Antibody Fv designs against a PadR family regulator

The target is a DNA-binding PadR family transcriptional regulator from Actinomycetes.

Target sequence: MSRTSALAHGELTDAALHVMLALTRPRHGYAVMQFLTERSDGRLTLGPASLYTTLKKLRDAGFIEELDGDDARRVHRLTPRGRGVLMSDIDRRRRLLAMADQIMETT

Starting Fv, numbered sequentially along each chain: VH: EVQLVQSGPELKKPGASVKVSCKASGYTSTDAIINWVRQAPGQGLEWMGWIVIDTGELTYADDFKGRFVFSLDTSVSTAYLQISSLKAEDTAVYYCERIDEDDNWGQGTLVTVSS VL: DIQVTQSPSSLSASVGDRVTITCITSTDVYEDLNWYQQKPGKVPKLLISGADTLQPGVPSRFSGSGSGTDFTLTISSLQPEDVATYYCLQFTFLGSTFGQGTKVEIK

Predicted complex (target, then binder):
């Protein structure tokens, strides 16, 4: 499934999920990489190619926006629609994990 | 639109130093990475390393650790590549690339090293 | 440094032919791979970011696919203006590596 197709269906790729989680507070694009690396103790290693590609796709989908300013800093944040999609995807993943726990419990 | 203008061609002798400048004009943000890329005559592209505009963080490719130094002067929106102890094998075109969601290349700077 | 092996090193094809160029990385780079085009005497330009995302103004006959270690650039119908050298670039948080390039010519 392509990155664009997944966003159209309201399911987030891992890259989109991680970027949107980092943008629950306004951040510069490169700071997203730093935040994810720090919060995951190095387990999440999103590279610049994926970062910048994902930022553009999320903005084009209306899930994030640039803050107004004098253009000295390109700061991103979630839109209300983006926050809704993020919460829905988290809930979907929670339900999957709960099902997996029940299945594994009987083995 | 961001435009990158590099300093002009250089002719140097072995052992000398050179400093290539890469000045950005137009809309610029602190969100970008400046890559330095080398292309020897008739050869492919070679990534030398980068500097992150926002933090000044530097990364050098293994073959470019030593004589190659990147720096940034944000007050004039200019990135620099300094090469010390020039060798004939340093003869190449040196590009700066500014990349974020957009991609912009400088026009290249030919550095020729000959005795 | 991550190794990138690009193949073929050169190819010659007719106008209208389908052209395929591959890059293999020595380690998993996820989708952190870009494709560049360099026409003779010109500066390089980015064609495809994040493995599969076409840049604005790039003709739709270009496409990218792959993830992990195996990546492909495809030109569905080669045109005379596509004569160039093509490079992949792995572009992760650790740094970057260009493939050695693929020179594309018209028969």

All structures and outcomes here are model predictions, and none has been checked by experiment.

The first variant combines heavy S29T in CDR-H1 with heavy D100S in CDR-H3. Heavy S29 only grazes target D71, A72 and R74, while heavy D100 lies against target Y52 and forms a salt bridge with R74. The variant ranks worse than the starting design, which remains the current lead. The threonine rests against target R74, but the serine only brushes Y52, and the added contact probably does not repay the lost charge pair.

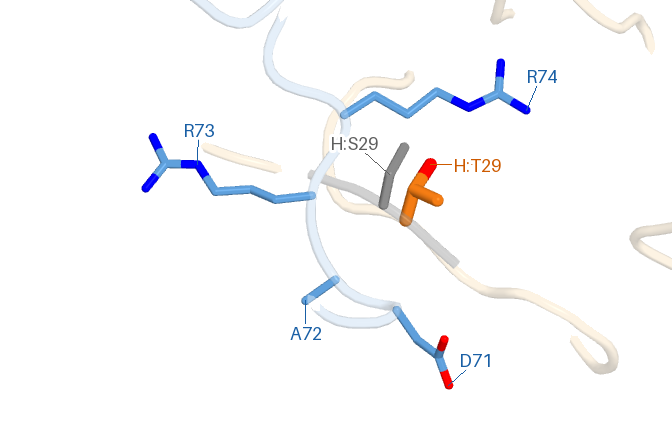
Heavy S29T near target D71, A72, R73 and R74, with the old side chain gray, the new one orange and the target blue. The close-ups each come from a single predicted structure, whose polar contacts are dashed; some don't hold up in repeat predictions, and the text doesn't count them.

Light E31Q, G50R, D52Q and F91G come next. Light E31 skims target R3 and S50, the light G50 backbone hydrogen-bonds to target R3 and T53, and light D52 pairs with target R3 and K57. Light F91 covers target P48 and A49. The modelled interaction gets weaker. The arginine bonds to target S50, but neither glutamine holds a contact and the glycine gives up the ring's packing. Removing acids and adding a positive charge likely suits this basic patch poorly.

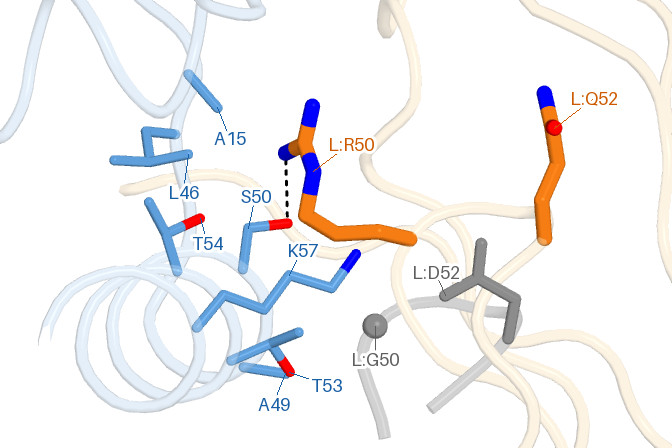
Light G50R and D52Q near target S50, T53 and K57.

Heavy I99N and D100F alter neighbors in CDR-H3, where the isoleucine lightly touches target Y52 and the aspartate contacts Y52 and R74. This variant ranks far lower. It cannot be placed reliably on the target, so there are no contacts to explain the drop.

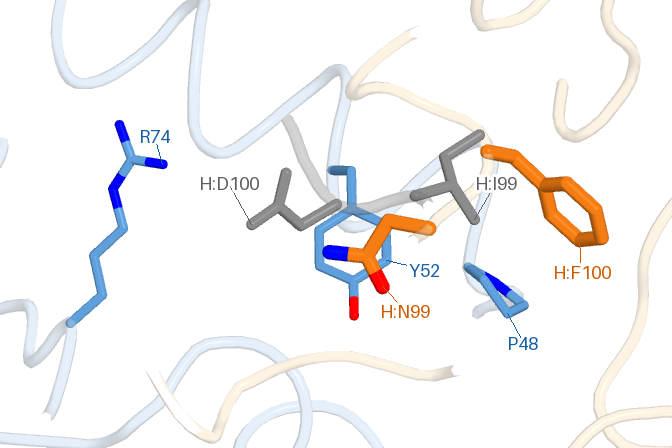
Heavy I99N and D100F, laid onto the earlier pose, near target P48, Y52 and R74.

Heavy I33F is paired with light D32N. Heavy I33 sits against target Y30 and P48, and light D32, in CDR-L1, hydrogen-bonds to the backbone of target G47 and S50 and to the S50 side chain. The pair is expected to help, and it becomes the current lead. The phenylalanine also reaches target Y52, while the asparagine keeps the backbone bonds but loses the side-chain one. A ring plausibly fills the space among these target tyrosines and proline better, though either change could carry the gain.

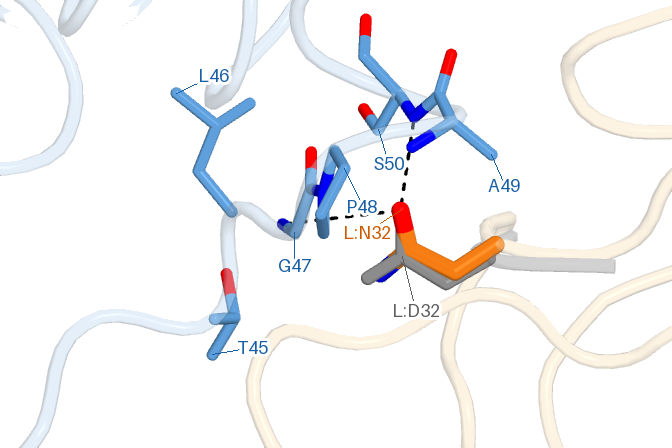
Light D32N beside target G47, P48, A49 and S50.

Another variant makes heavy E101Y and light D52Q. Heavy E101 touches target Y52 and bridges to R59 and R74, close to the like-charged E66, while light D52 pairs with target R3 and K57. The result is expected to be a much weaker binder. The tyrosine makes broad contact with target L55, R59, R74 and H76 and bonds to E66, but the salt bridges at both positions disappear. Packing seems a poor substitute for charge pairing here.

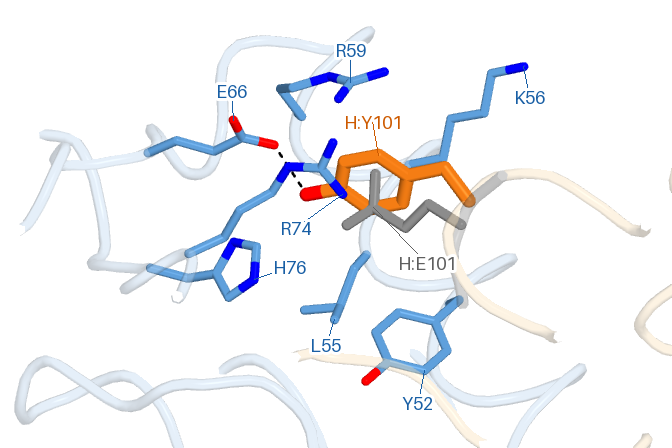
Heavy E101Y among target L55, R59, E66, R74 and H76.

Heavy F33L shrinks the ring that touches target Y30, P48 and Y52, and light N32D restores the acid that binds the target G47 and S50 backbone. The variant ranks worse. The aspartate regains its bond to the target S50 side chain, but the leucine misses Y52, and heavy E101 loses its bridge to target R74. This resemblance to the starting contacts fits a preference for the ring, without isolating it.

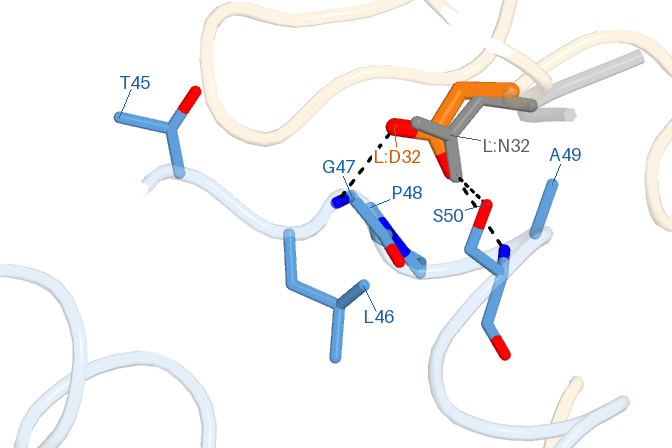
Light N32D beside target G47, A49 and S50.

Light N32D returns with light T53M and heavy D31T and D54N. Light N32 bonds to the target G47 and S50 backbone, and light T53 to target K57. Heavy D31 bonds to the backbone of target G29 and Y30, and heavy D54 pairs with target R73. Together the changes are expected to hurt. The new aspartate adds hydrogen bonds and the methionine reaches target K56, but the bonds to G29, Y30 and K57 and the R73 bridge go, which probably outweighs those gains.

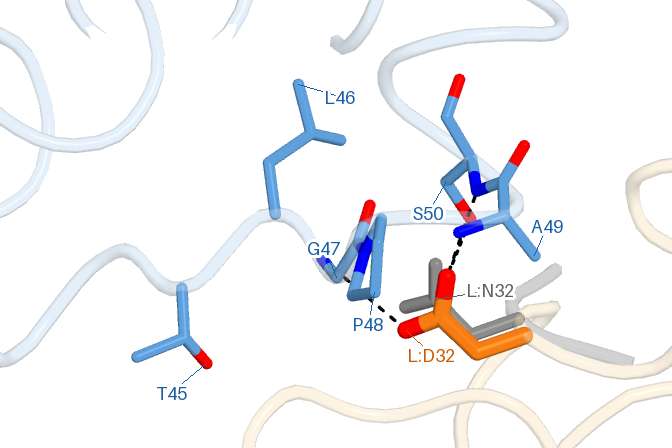
Light N32D with target G47, P48, A49 and S50.

Heavy E101D shortens the acid bridging target R59 and R74, while light F93Y adds a hydroxyl to the CDR-L3 ring touching target M33. Though both are conservative changes, the variant ranks much lower. No dependable bound arrangement emerges, leaving the cause unclear.

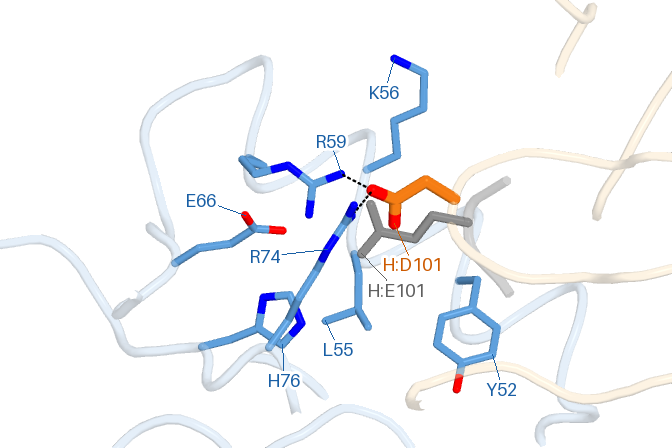
Heavy E101D near target Y52, R59 and R74.

Heavy Y27N is combined with light Y30F, N32P and T53I. Heavy Y27 grazes the target loop from D71 to R74, light Y30 leans on target T45, light N32 bonds to the target G47 and S50 backbone, and light T53 bonds to target K57. The modelled interaction gets much weaker. The pose shifts, the asparagine and phenylalanine hold no contacts, and the isoleucine touches only target T53. Proline cannot donate a hydrogen bond, so losing the anchor at light 32 may contribute.

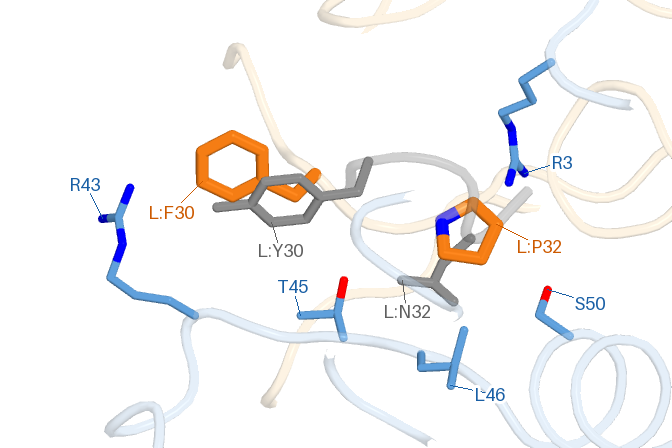
Light N32P and Y30F near target T45, L46 and S50, with the old binder laid onto the new pose.

Heavy F33V joins light G50L, T53V and F91I. Heavy F33 contacts target Y30, P48 and Y52, and light F91 covers target P48 and A49. Light G50 and T53 hydrogen-bond to target T53 and K57, respectively. This design ranks lower. Both former aromatic positions now reach only target P48, and the CDR-L2 replacements make contact without hydrogen bonds. Short branched side chains probably cover the patch around P48 too thinly.

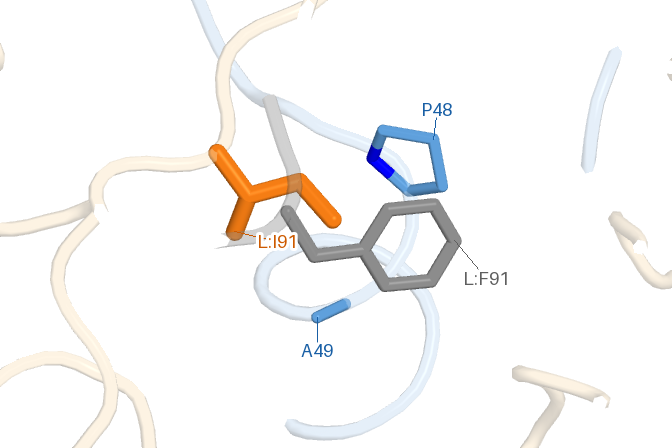
Light F91I beside target P48 and A49.

Heavy D100S and E101D are tried together. Both old residues touch target Y52, and the glutamate also bridges to R59 and R74. The variant is expected to be a weaker binder. The new aspartate keeps the salt bridges, but it leaves target Y52 and the serine scarcely reaches it. The longer glutamate may be useful because it supplies packing as well as charge.

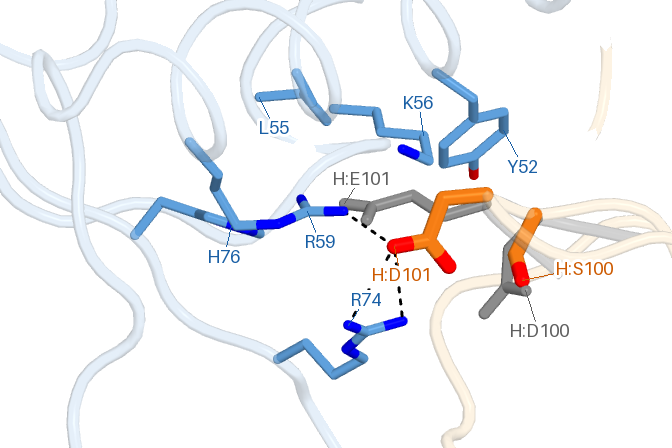
Heavy D100S and E101D near target Y52, R59 and R74.

Heavy D54G removes the CDR-H2 acid paired with target R73, and heavy I99E puts a charge where isoleucine brushes target Y52. The variant ranks far worse. The glycine has no lasting contact, the glutamate stays marginal, and light F91 loses its backbone bond to target A49. These losses explain the size of the drop only partly; an unpaired charge at heavy 99 may add to it.

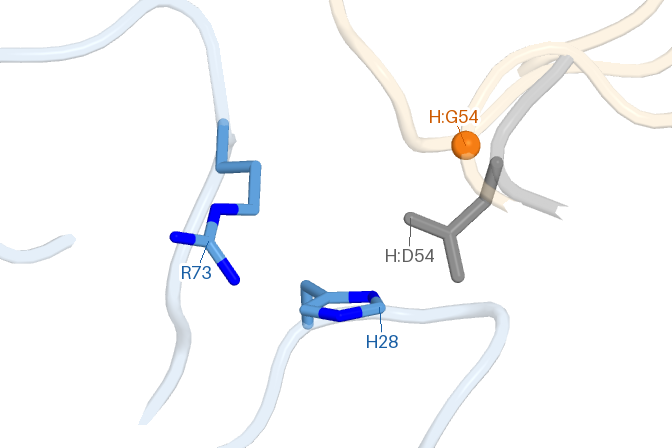
Heavy D54G near target H28 and R73.

Heavy D54Y and D100S are combined with light G50E and F91M. Heavy D54 pairs with target R73, and heavy D100 touches target Y52. Light G50 offers a backbone bond to target T53, and light F91 covers target P48 and A49. The modelled interaction gets stronger, making this the current lead. The glutamate bridges to target R3 and K57 and bonds to T54, although light D52 loses its own bridge to K57. The tyrosine lies against target H28 and R73 and bonds to R73, the methionine still covers P48 and A49, and the serine does little. An acid between basic residues and a ring against histidine and arginine are plausible sources of the gain, but neither is tested alone.

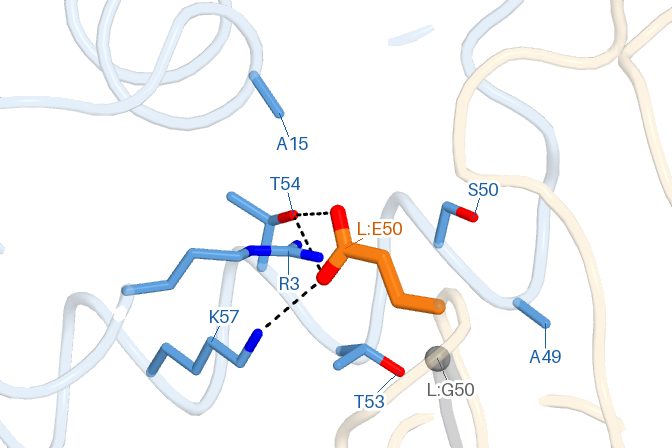
Light G50E among target R3, S50, T53, T54 and K57.

Light Y30R comes with light F93Y. Light Y30 bonds to the target R43 backbone and rests on T45, while light F93 touches target M33 and T45. The variant ranks higher and takes over as the current lead. The arginine keeps the backbone bond, and the new tyrosine contacts target G42 and T45. These small shifts do not clearly explain the gain, but they show that light F93Y is tolerated in this setting.

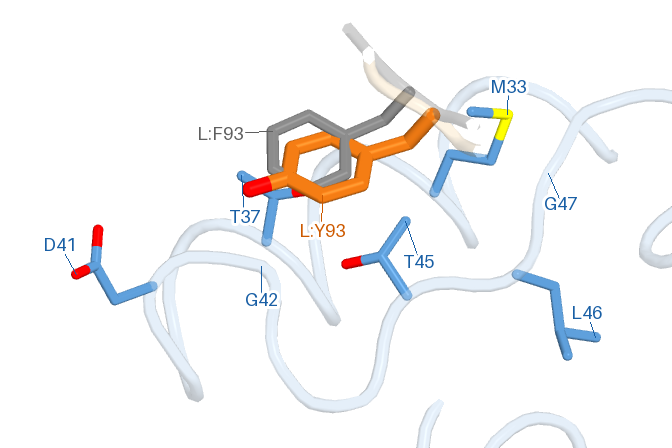
Light F93Y near target M33, G42 and T45.

Heavy S29L replaces a serine at the fringe of target A72 and R74, and light D52Q neutralizes the acid paired with target R3. The changes are expected to hurt. The leucine gains nothing, the glutamine touches target R3 without a salt bridge, and heavy Y54 loses its bond to target R73. Every variant containing light D52Q has ranked lower, suggesting that the charge matters.

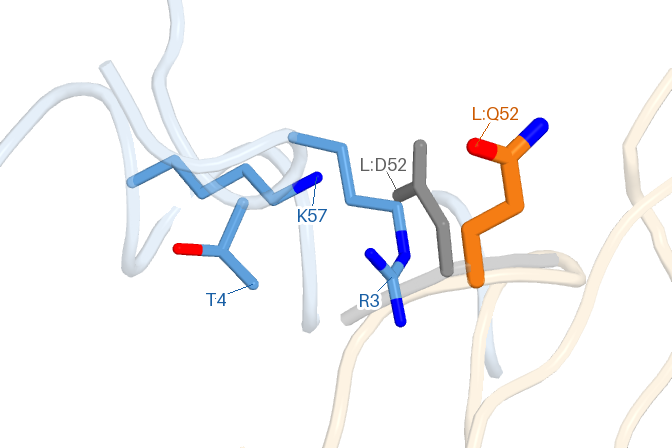
Light D52Q near target R3, T4 and K57.

Heavy V52G removes a side chain resting on target Y30, and light E50R reverses the charge that bridges target R3 and K57. The variant ranks worse. The glycine loses contact, and the arginine bonds to target S50 but sits close to the positive R3. Repulsion is a likely factor, as in the earlier variant with arginine here.

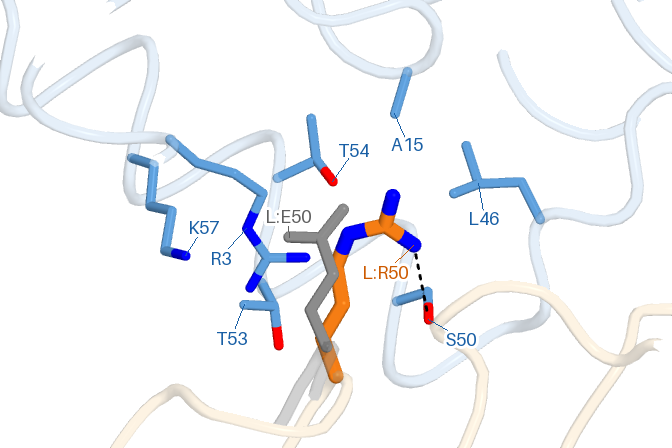
Light E50R near target R3, S50, T53 and K57.

Heavy T30V, E57M and I99A are tried with light N32T. Heavy T30 shares a backbone bond with target A72, heavy E57 bonds to target Y30, and heavy I99 now contacts target P48, A49 and Y52. Light N32 bonds to target G47 and S50. The variant ranks far lower, and its position on the target is too uncertain to read contacts from. Every variant replacing heavy I99 has fallen sharply, though always alongside other changes.

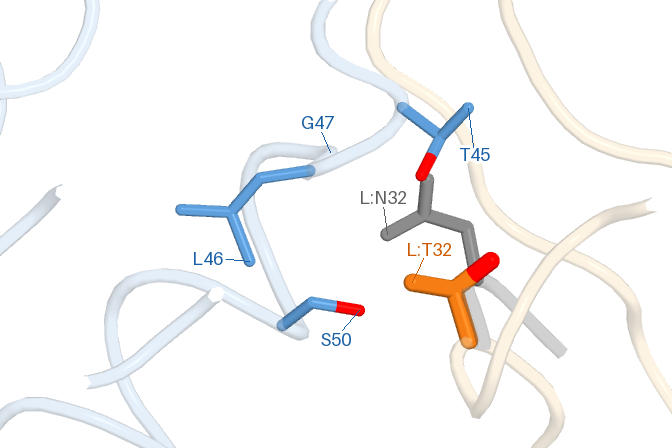
Light N32T beside target T45, L46, G47 and S50.

The best design carries heavy I33F, D54Y and D100S and light Y30R, D32N, G50E, F91M and F93Y. It ranks far better than the start, and its interface is predicted with confidence.

Final sequence: VH: EVQLVQSGPELKKPGASVKVSCKASGYTSTDAFINWVRQAPGQGLEWMGWIVIYTGELTYADDFKGRFVFSLDTSVSTAYLQISSLKAEDTAVYYCERISEDDNWGQGTLVTVSS VL: DIQVTQSPSSLSASVGDRVTITCITSTDVRENLNWYQQKPGKVPKLLISEADTLQPGVPSRFSGSGSGTDFTLTISSLQPEDVATYYCLQMTYLGSTFGQGTKVEIK

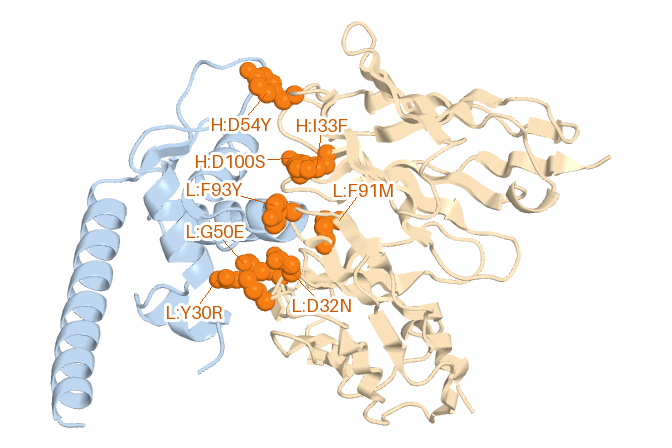
The final complex, with the target pale blue, the binder pale orange and side chains that differ from the start as orange spheres.

The predictions favor hydrophobic cover over target Y30, P48, A49 and Y52, supplied by an aromatic ring at heavy 33, isoleucine at heavy 99, valine at heavy 52 and a large side chain such as methionine at light 91. Around that center they favor acids: glutamate at heavy 101 for target R59 and R74, and light E50 and D52 for the patch at target R3 and K57. Tyrosine at heavy 54 suits target H28 and R73. Heavy D31 and light N32 hold the exposed target backbone at G29, Y30 and G47, and light T53 bonds to target K57.

The modelled results argue against shrinking the central hydrophobic residues, putting arginine at light 50, neutralizing light D52, replacing heavy E101, or placing proline or threonine at light 32. Since all changes were made in groups, these preferences are inferred from patterns across variants.